Side-chain changes in a minibinder against a DUF2190 family protein

The binder covers a stretch of strands on its target, a DUF2190 family protein, together with neighbouring glycine-rich loops. This surface mixes small, hydrophobic, polar and acidic side chains.

Target sequence: MRTLNDYFIYGEIADISTGSSTYVAVPDGGKVIKIITALQGAISGGNAAISFEIGGTAITGGGITVAHSGSAAGDIDTAEPTAANQVEEGGSIEMITDGGSTGTKKLGVTFVIRR

Starting binder, 94 residues: SRKEYKRQIRRAIVILGIIIEEDKDLTAKAVIRLFENFVKVFKKHAQYRGGKKIIRLLRKQIRIVKKDMNMSVKALKRILRKVRRFLRKVLKQN

The binder meets the target with its first two helices and the loop between them. All structures here are computed, and every statement about binding rests on a prediction for the interface, not on a measurement. Each mutant is compared with the working design, the best one so far, which at first is the starting binder.

1. What does R7V do in helix 1? Result: the modelled interaction gets much weaker. Binder Arg7 only grazes target Gly56, yet with valine the binder cannot be placed reliably on the target. So slight a contact does not explain the loss.

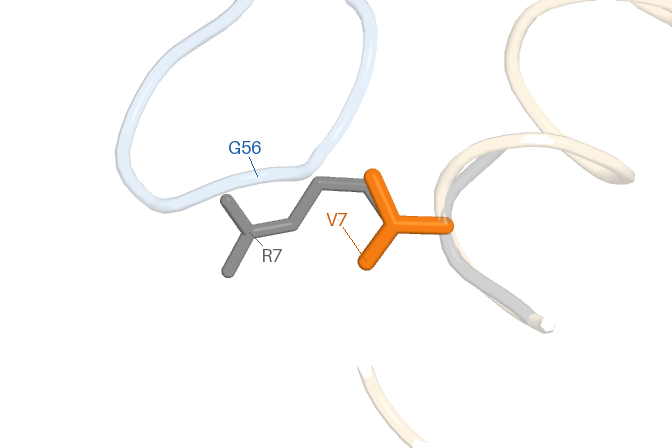
R7V near target Gly56, with the mutant laid onto the earlier pose; close-ups show the old side chain gray, the new one orange and target residues blue. Throughout, dashed lines are the polar contacts of just the one model drawn; a bond that most other predictions lack is treated as absent in the text.

2. How does I19H, in helix 1, fare? Result: the mutant is predicted to bind better and becomes the working design. Like isoleucine, binder His19 rests against target Ala49, but it also hydrogen-bonds to target Asp98. A ring that can both pack and donate a hydrogen bond seems to suit this partly polar spot.

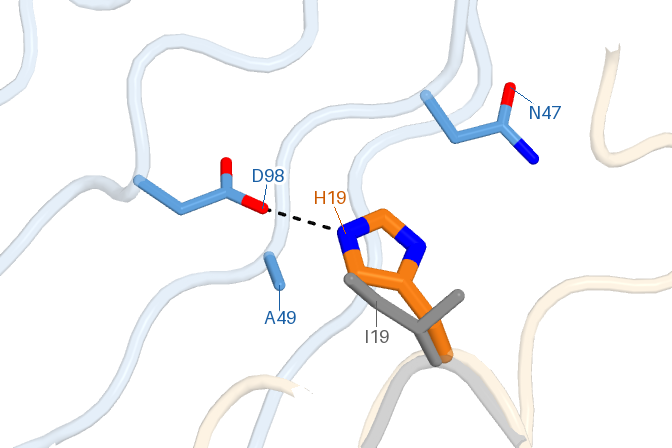
I19H with target Asn47, Ala49 and Asp98.

3. What follows from H19R at the same position? Result: predicted binding is worse, so His19 stays. Arginine forms a salt bridge with target Asp98, bonds to the backbone of target Asn47 and lies against target Ala48 and Ala49, while binder Arg7 settles onto target Gly56. These contacts look favorable and leave the decline unexplained, though ordering a long, flexible side chain may carry a cost.

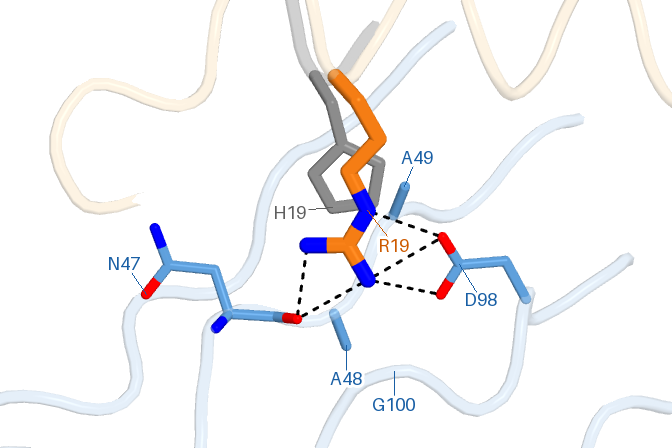
H19R with target Asn47, Ala48, Ala49, Asp98 and Gly100.

4. What is the effect of R11M in helix 1? Result: the computed interaction weakens sharply. Binder Arg11 forms salt bridges with target Glu53 and Glu94 and leans on target Ile96. Methionine keeps only the hydrophobic contact, which suggests that this acidic patch needs a positive partner.

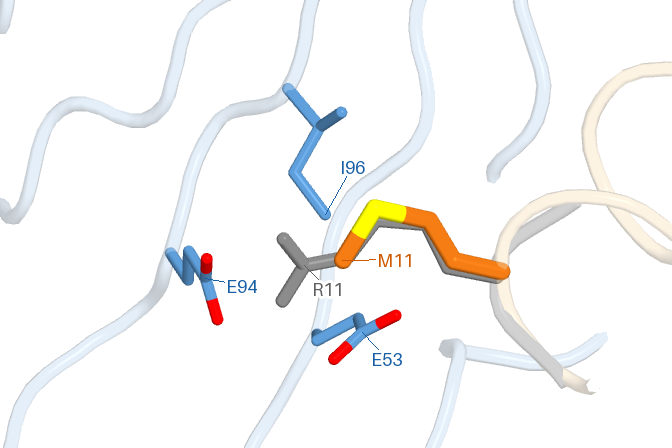
R11M with target Glu53, Glu94 and Ile96.

5. What about R10M, one residue earlier? Result: predicted binding is essentially unchanged, and the change is not kept. Arginine and methionine alike only brush target Gly56. Unlike its neighbour, binder Arg10 has no salt bridge with the target to lose.

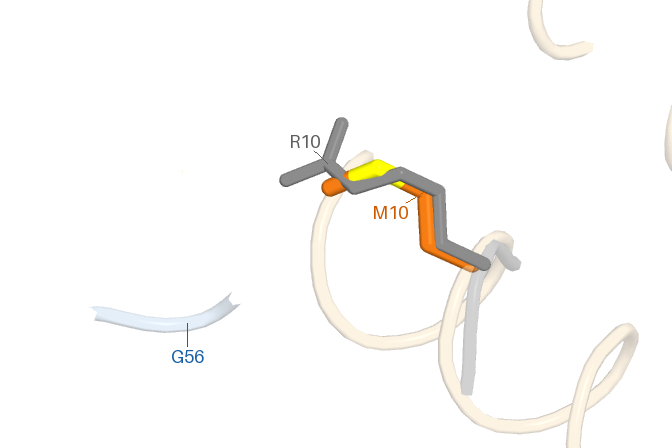
R10M beside target Gly56.

6. How does A30Y, in helix 2, compare? Result: this mutant is predicted to bind much worse. Binder Ala30 sits just within reach of target Gly45 and Gly46, whereas tyrosine hydrogen-bonds to target Asp98 and presses on target Gly100. The new contacts do not account for the loss; perhaps the ring is too bulky for the helix to sit well against these loops.

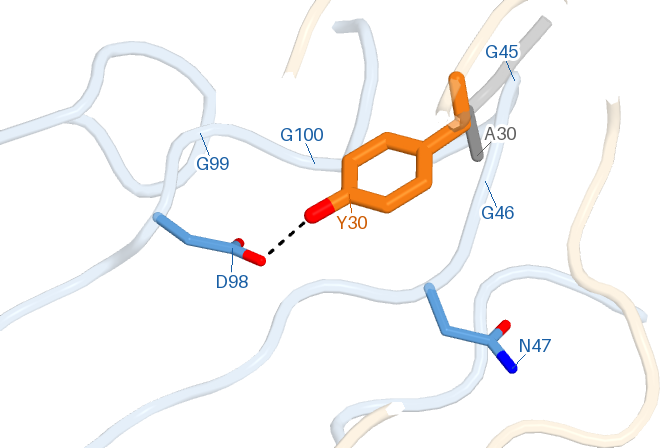
A30Y with target Gly45 to Asn47 and Asp98 to Gly100.

7. What happens with V14R in helix 1? Result: the modelled interaction is far weaker. Binder Val14 makes a hydrophobic contact with target Ala58, while the arginine mutant has no dependable bound arrangement. A long, charged side chain may fit poorly here, but there are no trustworthy new contacts to check this against.

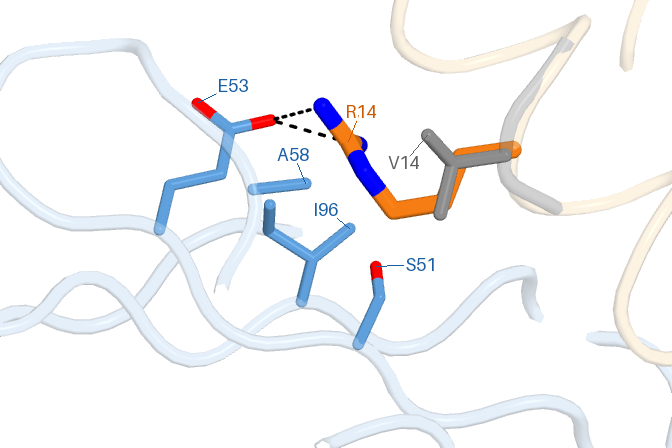
V14R with target Ser51, Glu53, Ala58 and Ile96.

8. What does D23K do in the binder's connecting loop? Result: predicted binding gets much worse. Binder Asp23 touches and hydrogen-bonds to target Asn47, but lysine finds no lasting partner. Binder Asp25 also loses its bond to that asparagine, although binder Asn37 gains one to the backbone of target Gly99. The longer, oppositely charged side chain probably unsettles the loop's hold.

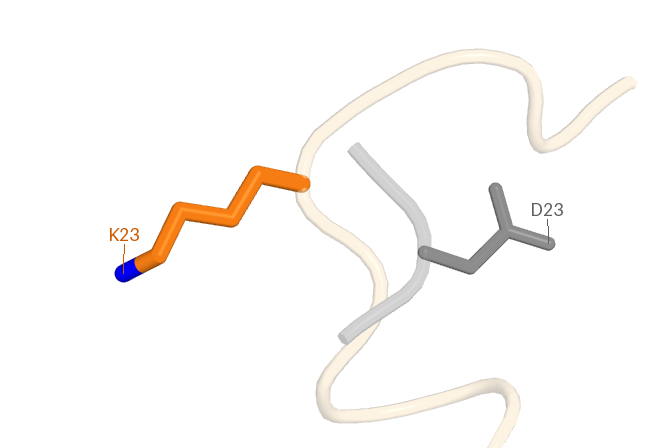
D23K with the old binder laid onto the new pose and no target residue near enough to draw.

9. Where does R11K leave the design? Result: the modelled interaction gets weaker, and Arg11 stays. Lysine keeps the salt bridge to target Glu94 and the contact with target Ile96, but merely rests against target Glu53. Charge alone appears insufficient: arginine's broad guanidinium group is better shaped to span both glutamates.

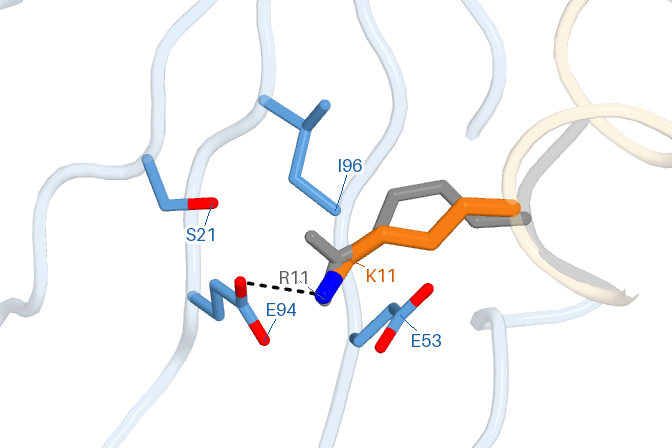
R11K with target Ser21, Glu53, Glu94 and Ile96.

10. What comes of R33H in helix 2? Result: the mutant is expected to bind worse. In the working design, binder Arg33 skims the target loop from Gly99 to Thr102. Histidine makes a hydrogen bond to the backbone of target Gly99, so the contacts offer no clear reason for the decline.

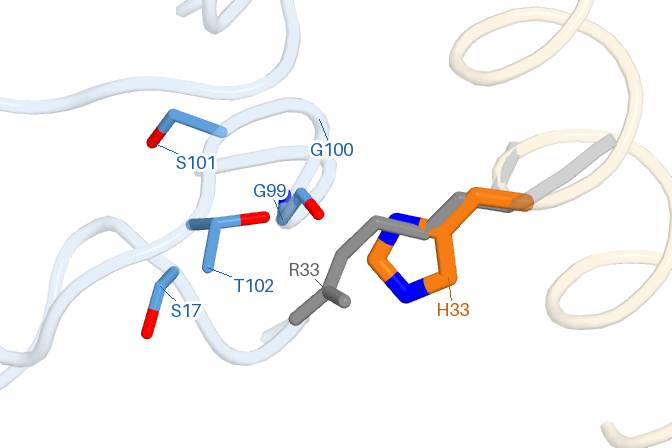
R33H with target Ser17 and Gly99 to Thr102.

11. How does E22D, at the end of helix 1, fare? Result: the computed interaction holds level, and Glu22 stays. Binder Glu22 has only a glancing contact with target Thr65 in the working design, and aspartate is similarly loose against target Gly63 and Thr65. The length of this acid seems to matter little.

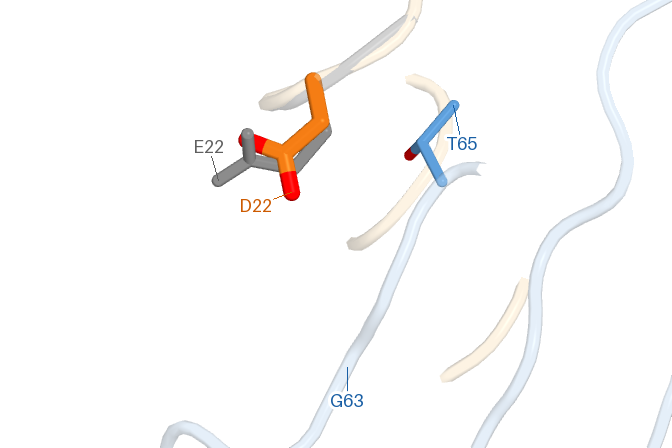
E22D with target Gly63 and Thr65.

12. What is the effect of I18V in helix 1? Result: predicted binding falls steeply. Binder Ile18 lies across target Ala49, Ser51 and Gly63. Valine, one carbon smaller, no longer reaches the serine, though binder Asp23 picks up a contact with target Thr65. These small target residues apparently need the binder to supply enough bulk to close the gap.

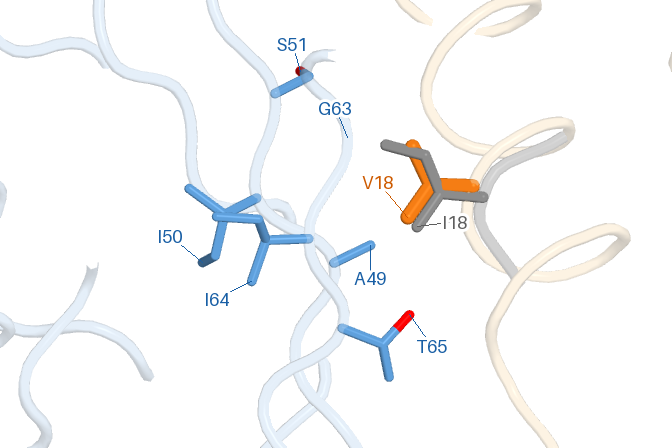
I18V with target Ala49 to Ser51 and Gly63 to Thr65.

13. What about I15L, a helical turn earlier? Result: the modelled interaction gets much stronger, and the change is carried forward. Binder Ile15 packs against target Asp98, while leucine also reaches target Ala49 and Ile96. Elsewhere, binder Asp23, Lys29 and Ala30 gain contacts with target Thr65, Gly45 and Gly46, respectively. Leucine is the same size but branches farther from the backbone, which may let the binder seat more closely.

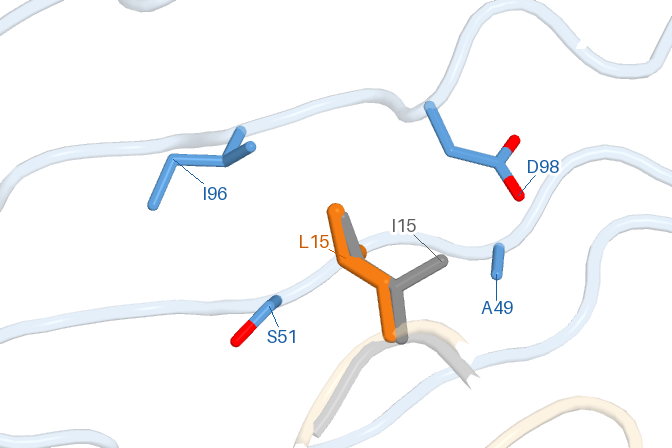
I15L with target Ala49, Ser51, Ile96 and Asp98.

14. What does K29I do early in helix 2? Result: the mutant is predicted to bind about as well, and Lys29 stays. Either side chain lies against target Gly45, so this contact does not seem to depend on charge.

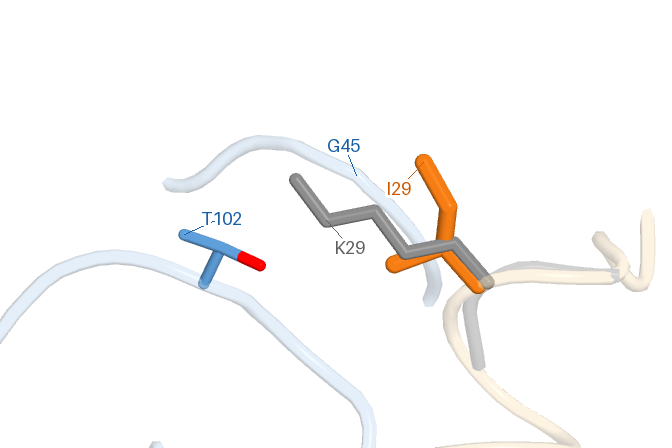
K29I with target Gly45 and Thr102.

15. How does R33Q compare? Result: the modelled interaction is much the same, and Arg33 stays. Binder Arg33 now bonds to the backbone of target Ser17, Gly99 and Ser101 and lies along target Gly100 and Ser101. Glutamine retains the bonds to target Gly99 and Ser101 and adds one to target Thr102, as does binder Lys29. A flexible polar side chain may follow this loop better than histidine's ring, although histidine was tried before I15L.

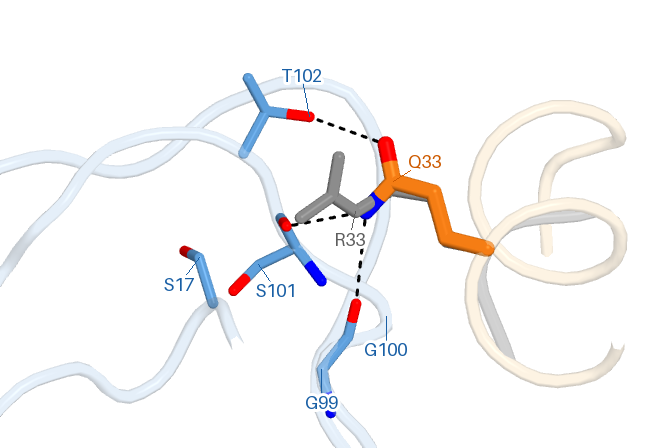
R33Q with target Ser17 and Gly99 to Thr102.

16. What happens with L34V in helix 2? Result: predicted binding is better, and Val34 joins the working design. Leucine and valine both sit against target Asp98, so the contacts do not explain the gain. The smaller side chain may simply be easier to accommodate.

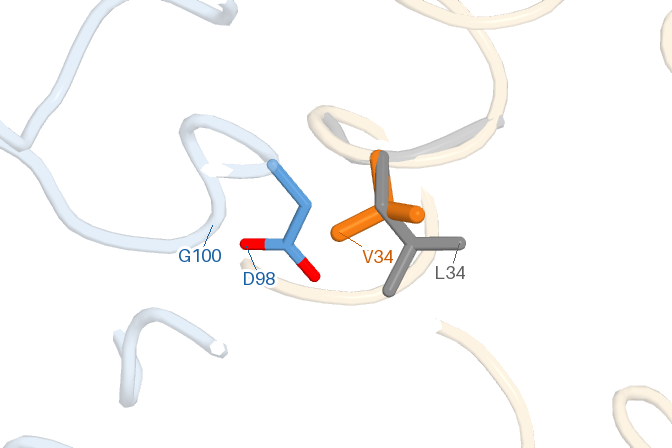
L34V with target Asp98 and Gly100.

17. What follows from R7P in helix 1? Result: the computed interaction stays about level, and the change is not kept. Binder Arg7 only skirts target Tyr23, Glu53, Gly56 and Glu94, and proline makes no persistent contact. Arginine thus looks dispensable in this design, and the large loss with valine in the starting binder remains unexplained.

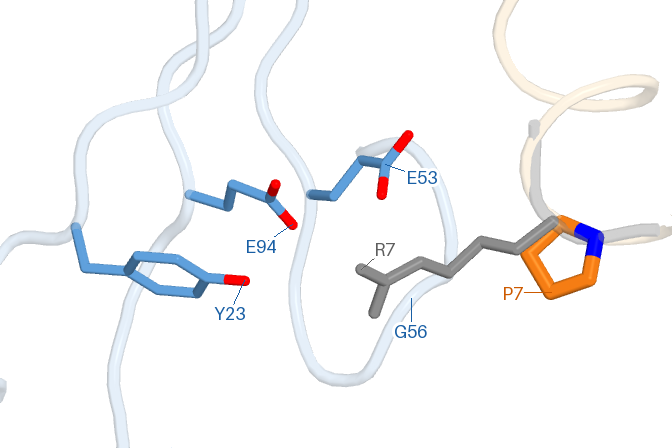
R7P with target Tyr23, Glu53, Gly56 and Glu94.

The best design overall is mutant 16, which carries I15L/I19H/L34V. It is predicted to bind much better than the starting binder, and its interface is modelled with confidence.

Final sequence: SRKEYKRQIRRAIVLLGIHIEEDKDLTAKAVIRVFENFVKVFKKHAQYRGGKKIIRLLRKQIRIVKKDMNMSVKALKRILRKVRRFLRKVLKQN

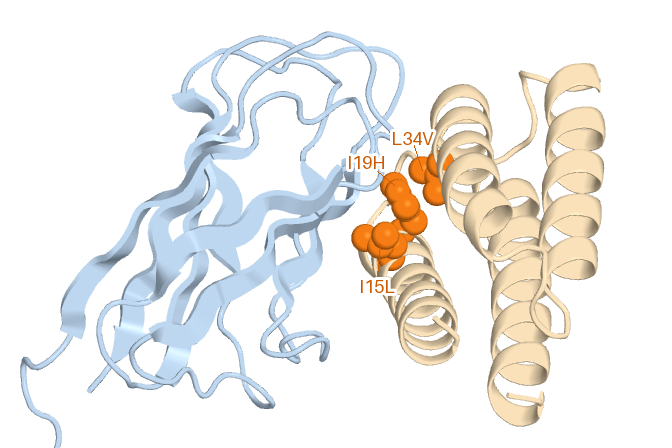
The final complex, with the target pale blue, the binder pale orange and side chains that differ from the start as orange spheres.

Against this target, the predictions favor a first helix that combines closely fitted hydrophobic side chains with well-placed polar ones. Binder Arg11 pairs with target Glu53 and Glu94. Binder Val14, Leu15 and Ile18 cover the surface around target Ala58, Ile96, Ala49 and Ser51, and binder His19 packs while hydrogen-bonding to target Asp98.

Beyond that helix, they favor aspartate at binder position 23, which holds target Asn47 alongside binder Asp25. Helix 2 does best with compact residues, alanine at 30 and valine at 34, and with a flexible hydrogen-bond donor, arginine or glutamine, at 33 to meet the target's loop backbone. Binder positions 10, 22 and 29 tolerate the changes tried.

The predictions argue against replacing the binder's Arg11, even with lysine, shortening Ile18, or placing arginine at 14 or 19, lysine at 23, tyrosine at 30 or histidine at 33. Valine at binder position 7 also fares badly, for no evident reason. Added contacts alone are a poor guide, since H19R and A30Y both make new polar contacts and are still predicted to bind worse.